# Substitutions in a minibinder against ribosomal protein bL9

The target is large ribosomal subunit protein bL9 from Ignavibacteriota.

Target sequence: MKIILKQDFENLGNAGDIKEVKDGYARNFLIPRGIALPATASNVKHFEDIRKQQTRKIQRETEKAKKTLDQLEKVKIEIKAKVGEEDKLFGSVTSQMIYDKLVELGFEGIDKKKIILHEHIKTVGEHPVEIKLYTGVVAKLMVSVKSELEPELVTEAQEEEKSDVNKAE

Starting binder sequence: SLRAMIRATKAILEETEERLLALQKEQRDFIDEMEAREDELSEEDKILIEEMNAIFDAEDATLEKKINILTELYYRLSRKLAQ

Modelled complex:
């Protein structure tokens, strides 16, 4: 009896393969368990339609991922952290911190688990990070780590009490 | 002593950070392998994969909480030493 496999089955073949098997094996095991279908013209056509749908889905997801990649490569992520001596962080920048920043910037479809840190980010400066958006689609972006103790408003000196220095050392 | 506490905290923090990176690499490798074999997976297999990912996620969350606590402690102890 000829059957078409609905899924990979270790000792028989891969999904979509048409195989000749004993009738009892097909009727009493493979077909009832949903592992295979009889290789009728109708079933072959149905399986071909399913594969065609899967191919279109992969193409759509790839195109979506490429659009996100184009947007991400234009973005620079800034993370402020507590910094000690020699520009070293007291901890490290984690994938969670990077993910949170991406969500803030409107990139909601990114999987935190696909943010790839090959090394600890433990110093101030620019650090490359990779994000796997889909199979064969990897975004590369820079994460800028800065000290949180240096607010941007320092240049707006105020006449209020805290800046009236005596110039003693 | 304060210097001994700082050294211990830093050592535990660094070890925990290394564990997190290793765990995240293991989870990425697991996910990548399952995605590569997607056509071979039954519905039962997909449920088991979700359970495995839930275990990874739980350990990740535990390590991240520990890192946050250790980072704050290391910062506070270091500030206290500097006066």
């Amino acid at each position: 009896m000829k059957i078409i496999l609905k899924q990979d089955f270790e000792n028989l073949g891969n999904a979509g393969d048409i195989k000749e098997v004993k009738d009892g094996y097909a009727r009493n095991f493979l077909i009832p368990r949903g592992i295979a279908l009889p290789a009728t013209a109708s079933n072959v056509k149905h399986f071909e339609d399913i594969r065609k749908q899967q191919t279109r889905k992969i193409q759509r997801e790839t195109e979506k991922a490429k659009k996100t990649l184009d947007q991400l490569e234009k973005v620079k992520i800034e993370i402020k952290a507590k910094v000690g001596e020699e520009d070293k962080l007291f901890g490290s920048v984690t994938s969670q911190m990077i993910y949170d920043k991406l969500v803030e910037l409107g990139f909601e479809g990114i999987d935190k688990k696909k943010i790839i840190l090959h090394e600890h980010i433990k110093t101030v400066g620019e650090h490359p990070v990779e994000i796997k958006l889909y199979t064969g689609v990897v975004a590369k972006l820079m994460v800028s780590v800065k000290s949180e103790l240096e607010p941007e408003l320092v240049t707006e000196a105020q006449e209020e009490e805290k800046s009236d220095v005596n110039k003693a050392e | 002593s304060l210097r001994a506490m700082i050294r211990a905290t830093k050592a535990i923090l660094e070890e925990t950070e290394e564990r997190l990176l290793a765990l995240q690499k293991e989870q990425r490798d697991f996910i990548d392998e399952m995605e590569a074999r997607e056509d071979e997976l039954s519905e039962e297999d997909k449920i088991l994969i979700e359970e495995m990912n839930a275990i990874f996620d739980a350990e990740d969350a535990t390590l991240e909480k520990k890192i946050n606590i250790l980072t704050e402690l290391y910062y506070r102890l270091s500030r206290k030493l500097a006066q």

All structures and binding effects described here are computed predictions, and none has been measured.

## 1. Gln27Glu + Glu64Asn + Ser78Thr + Arg79Lys

Predicted affinity rises with Gln27Glu + Glu64Asn + Ser78Thr + Arg79Lys, and this candidate replaces the starting design as the reference, the best design so far. On binder helix 1, Glu27 still lies against target Lys113 and adds a salt bridge that neutral glutamine cannot form. On helix 2, Asn64 gives up a salt bridge to target Lys112 and only grazes Thr94 and Gln96. Thr78 meets target Phe90 as serine does, and position 79 has no stable contact with either side chain.

Elsewhere, binder Leu20 settles against target Thr94, while binder Asp32 loses its pairing with target Lys114. The gains apparently outweigh the losses, but no single substitution can be credited.

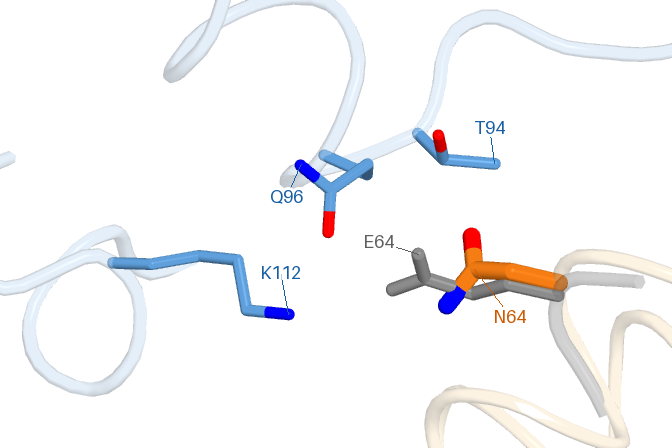
Glu64Asn, with the old side chain in gray, the new one in orange, and target Thr94, Gln96 and Lys112 in blue. Throughout, dashed lines are the polar contacts of just the one model drawn; the text follows the consensus of the predictions, so the two can differ.

## 2. Leu21Phe

Leu21Phe is predicted to strengthen binding and is carried forward. Leucine at this helix 1 position rests against target Leu117, Glu119 and His120. Phenylalanine keeps those partners and also reaches His118, suggesting that a broad aromatic ring covers this stretch of the target more fully.

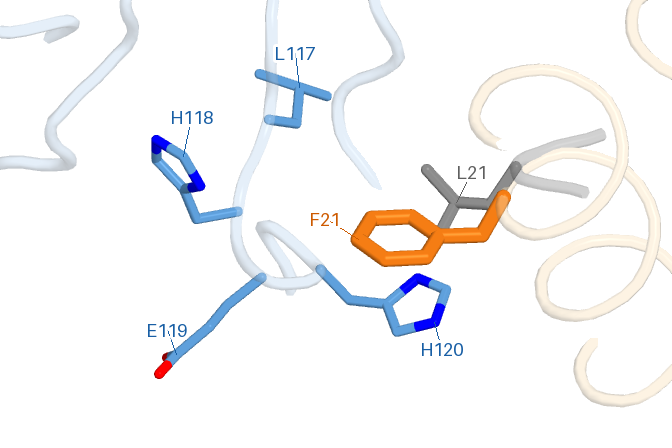
Leu21Phe beside target Leu117, His118, Glu119 and His120.

## 3. Phe21Leu + Asp29Gln + Glu72Asp + Tyr74Leu

The Phe21Leu + Asp29Gln + Glu72Asp + Tyr74Leu candidate is a poorer predicted binder, so the reference stands. Leu21 no longer reaches target Leu117 or His118, and binder Glu18 loses a hydrogen bond to target His120. On helix 2, the shorter Asp72 drops the salt bridge to target Lys82, while Leu74 stays against target Phe90. Position 29 makes no lasting contact before or after. Reduced reach at positions 21 and 72 is a plausible cause, although their effects are not separated.

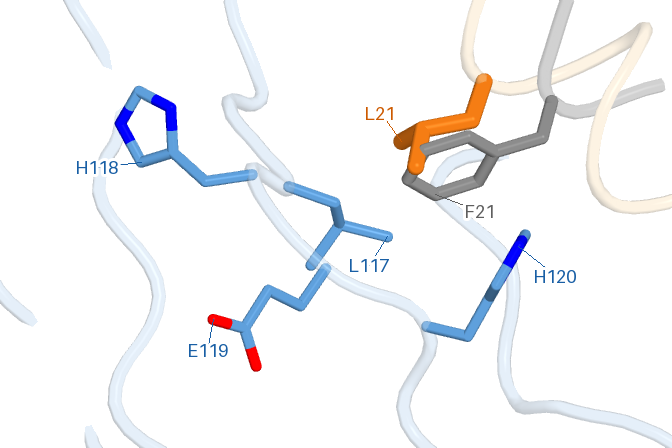
Phe21Leu with target residues Leu117 through His120.

## 4. Phe21Lys + Arg28His + Asp57Val + Tyr74Lys

Phe21Lys + Arg28His + Asp57Val + Tyr74Lys is strongly disfavored by the calculation and is discarded. The binder cannot be placed reliably, so its new contacts are unknown. In the reference, Phe21 covers target Leu117 through His120, Arg28 touches target Ile116, Asp57 pairs with target Lys113, and Tyr74 meets target Phe90. Putting lysines at packing sites while removing an acid could suit this lysine-rich surface poorly.

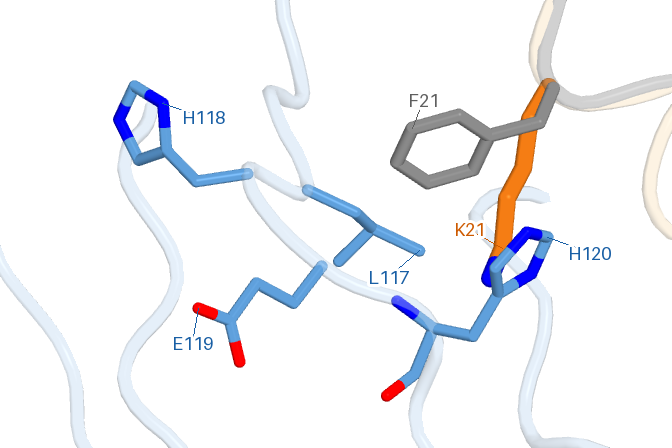
Phe21Lys near target Leu117 through His120, with the variant superimposed on the earlier design's pose.

## 5. Tyr75Met

Predicted affinity falls sharply with Tyr75Met, and tyrosine is retained. Both side chains extend from helix 2 to target Lys82 and Phe90, and the only contact lost is between binder Leu20 and target Thr94. These contacts do not explain so large an effect. One possibility is that the rigid phenol ring seats the helix better than flexible methionine does.

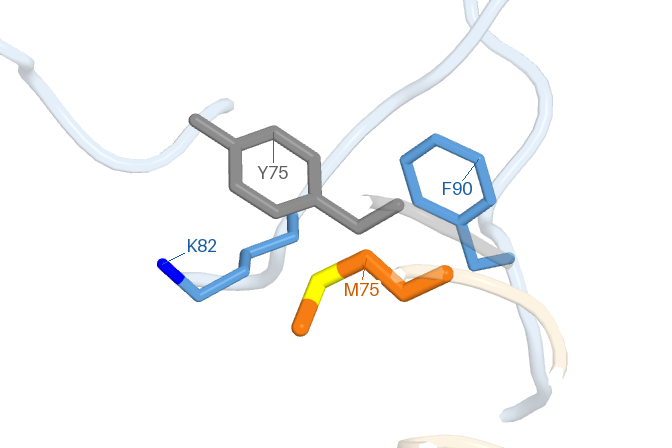
Tyr75Met next to target Lys82 and Phe90.

## 6. Tyr74Arg

Tyr74Arg is predicted to be tolerated, with essentially no change in binding, and the reference stays the same. Arginine preserves the packing against target Phe90 and adds a hydrogen bond to its backbone. That bond may simply offset the cost of ordering and desolvating a long, charged side chain.

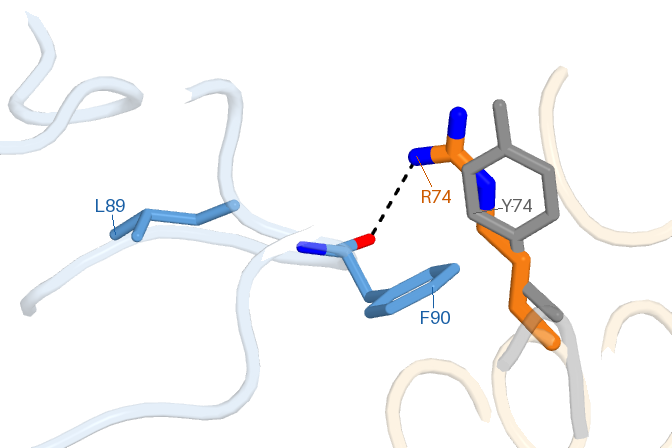
Tyr74Arg alongside target Leu89 and Phe90.

## 7. Gln24Lys + Arg28Phe + Asp32Glu + Tyr74Arg

Gln24Lys + Arg28Phe + Asp32Glu + Tyr74Arg gives a better predicted binder, which becomes the reference. On helix 1, Phe28 keeps the contact with target Ile116 and extends to Lys114, replacing a positive charge near target lysines with nonpolar surface. The longer Glu32 retains the salt bridge to target Lys132, packs against that residue and also pairs with Lys114. Lys24 forfeits a hydrogen bond to target Ser95 and only skims Ser95, Lys112 and Lys113.

Arg74 again bonds to the backbone of target Phe90. New packing also joins binder Glu17, Asn64 and Ile67 to target Ser92, Gln96 and Thr94, respectively. Because Tyr74Arg is neutral alone and Lys24 loses a bond, positions 28 and 32 are the likelier contributors, but neither is tested in isolation.

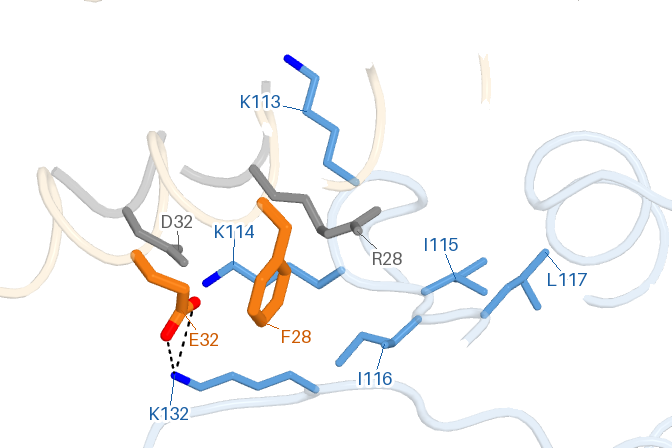
Arg28Phe + Asp32Glu with target Lys113 through Leu117 and Lys132.

## 8. Asp60Asn

Asp60Asn is predicted to weaken binding and is not kept. Asp60, on helix 2, makes only marginal contact with target Lys112, and asparagine has no persistent partner. Since the side chains are similar in size, the result suggests that the negative charge attracts nearby target lysines even without a close salt bridge.

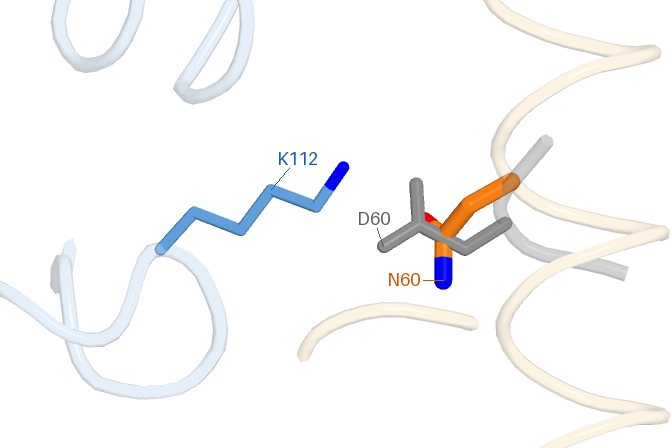
Asp60Asn and target Lys112.

## 9. Glu17Asp + Phe21Ala + Asn64Ile + Glu72Trp

Glu17Asp + Phe21Ala + Asn64Ile + Glu72Trp is predicted to be severely damaging and is set aside. No dependable model of the complex emerges. In the reference, Glu17 bonds to target Ser92 and Lys122, Phe21 covers target Leu117 through His120, Asn64 hydrogen-bonds to target Thr94, and Glu72 pairs with target Lys82. Shortening the first two side chains and making the others hydrophobic probably disrupts both helices' attachment at once.

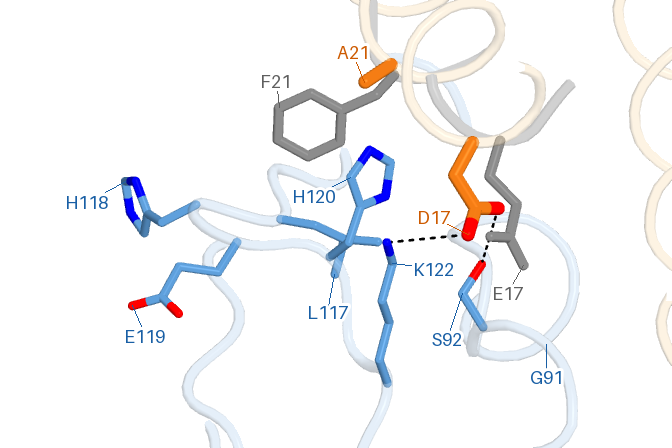
Glu17Asp + Phe21Ala with target Gly91, Ser92, Leu117 through His120, and Lys122.

## 10. Glu17Asn

With Glu17Asn, predicted affinity falls, leaving the reference in place. Glu17, on helix 1, packs against target Ser92, hydrogen-bonds to its side chain and backbone, and forms a salt bridge with Lys122. Asparagine keeps only the bond to the Ser92 side chain, and binder Ile67 parts from target Thr94. The shorter, neutral amide seems unable to link Ser92 and Lys122.

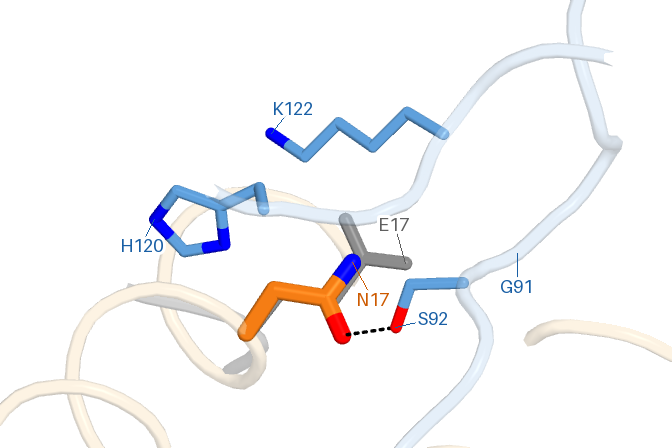
Glu17Asn among target Gly91, Ser92, His120 and Lys122.

## 11. Glu17Ser

Glu17Ser is disfavored by the calculation and is not adopted. Serine merely brushes target Ser92 and His120, without glutamate's hydrogen bonds or salt bridge. Binder Ile67 again loses target Thr94. Polarity alone appears insufficient at position 17 when length and charge are missing.

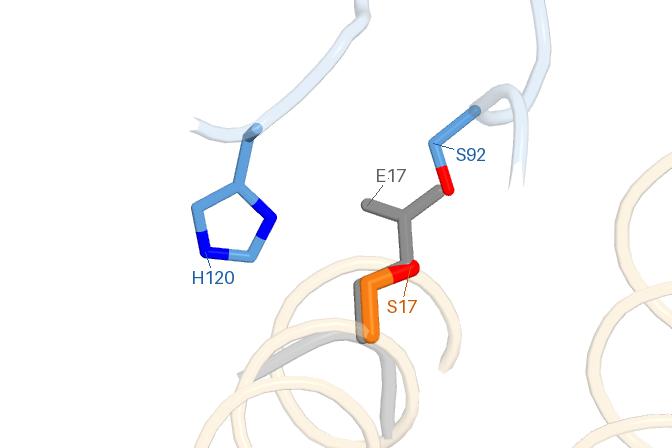
Glu17Ser near target Ser92 and His120, with the old binder superimposed on the new pose.

## 12. Phe21Arg + Glu27Arg + Phe28Trp + Tyr75Arg

The Phe21Arg + Glu27Arg + Phe28Trp + Tyr75Arg candidate is a much poorer predicted binder and is dropped. Its position on the target is too uncertain to assign contacts. Arginines replace the rings that meet target Leu117 through His120, Lys82 and Phe90, as well as the acid beside target Lys113. Lost packing and charge repulsion are reasonable explanations. Whether tryptophan alone would fit against target Lys114 and Ile116 remains open.

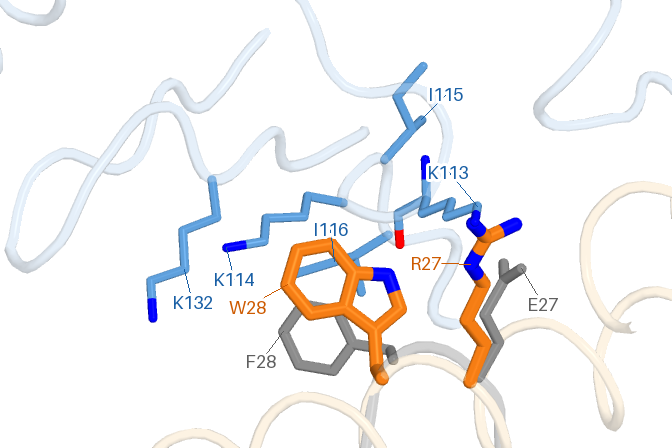
Phe28Trp + Glu27Arg near target Lys113 through Ile116 and Lys132, with the variant overlaid on the earlier design's pose.

## 13. Phe21Leu + Arg74Leu + Tyr75Phe + Lys79Arg

Phe21Leu + Arg74Leu + Tyr75Phe + Lys79Arg is predicted to weaken binding greatly, and the reference holds. Leu21 loses target His118, and Leu74 touches target Phe90 without the backbone hydrogen bond. Phe75 still meets target Lys82 and Phe90, while position 79 remains without a steady partner. Packing also lapses between binder Glu17 and target Ser92, and between binder Ile67 and target Thr94. Candidate 2 suggests that Leu21 accounts for some of the decline, but a role for position 74 or the Tyr75 hydroxyl cannot be excluded.

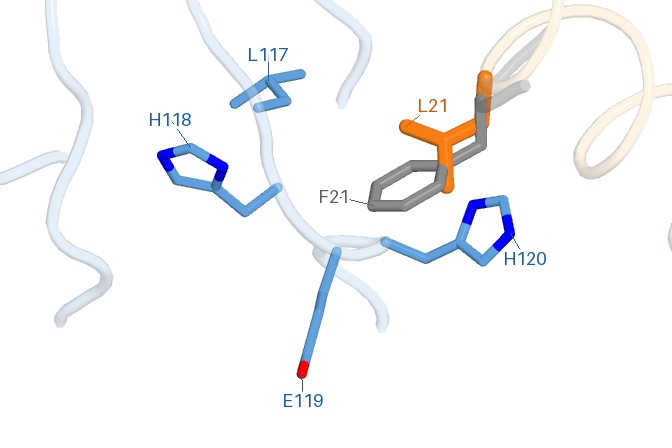
Phe21Leu facing target Leu117, His118, Glu119 and His120.

## 14. Leu20His

Predicted affinity falls steeply with Leu20His, so leucine stays. Histidine still reaches target Thr94 from helix 1, but binder Asn64 loses its hydrogen bond to that residue. Binder Glu17 and Phe21 also lose packing against target Ser92 and His118, respectively. A polar ring may fit this site less well than leucine, unsettling the surrounding interface.

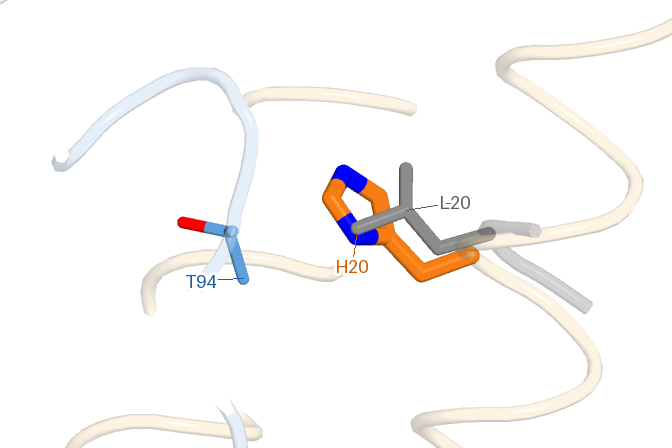
Leu20His beside target Thr94.

## 15. Glu17Tyr

The calculation strongly disfavors Glu17Tyr, and the reference is unchanged. Tyrosine lies against target Ser92 and finds a hydrogen bond to the Val93 backbone, but gives up the Ser92 hydrogen bonds and the Lys122 salt bridge. Binder Ile67 also loses target Thr94. As with asparagine and serine, the missing carboxylate probably matters, and the ring's bulk may add to the penalty.

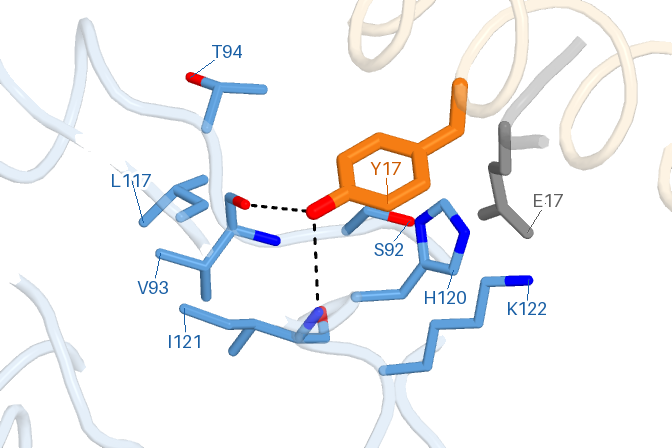
Glu17Tyr with target Ser92 through Thr94, Leu117, and His120 through Lys122.

## Final design and predicted preferences

The best design is candidate 7, which also carries the substitutions of candidates 1 and 2. It is a far better predicted binder than the starting design, and its interface is modelled with confidence.

Final binder sequence: SLRAMIRATKAILEETEERLFALKKEEFDFIEEMEAREDELSEEDKILIEEMNAIFDAEDATLNKKINILTELRYRLTKKLAQ

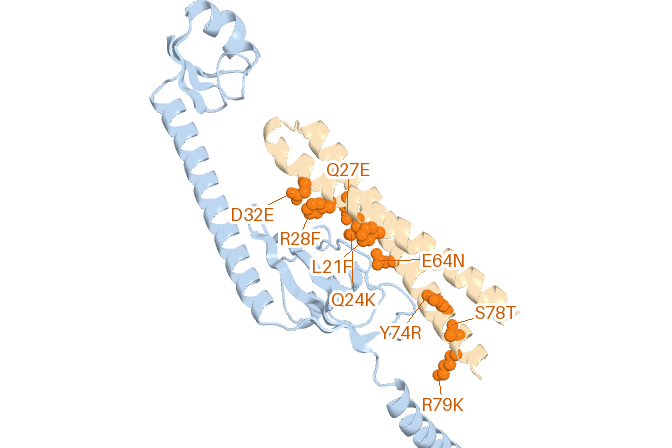
The final complex, with the target in pale blue, the binder in pale orange, and side chains that differ from the start as orange spheres.

The predictions favor a binder that combines close hydrophobic packing with acids directed at the target's lysines. Single substitutions give the clearest support to binder Glu17 linking target Ser92 and Lys122, Leu20 against target Thr94, Phe21 across target Leu117 through His120, and Tyr75 against target Lys82 and Phe90. They also favor a negative charge at binder position 60, near target Lys112.

Support is less direct for binder Phe28 against target Lys114 and Ile116, and for glutamates at binder positions 27, 32 and 72, because these change only in combination. Position 74 accepts tyrosine or arginine beside target Phe90.

The calculations argue against neutral replacements for binder Glu17 or Asp60, histidine at 20, a smaller side chain at 21 and methionine at 75. They also disfavor candidates that add several positive charges at contact sites while removing rings and acids, the groups that appear to suit this lysine-rich surface best.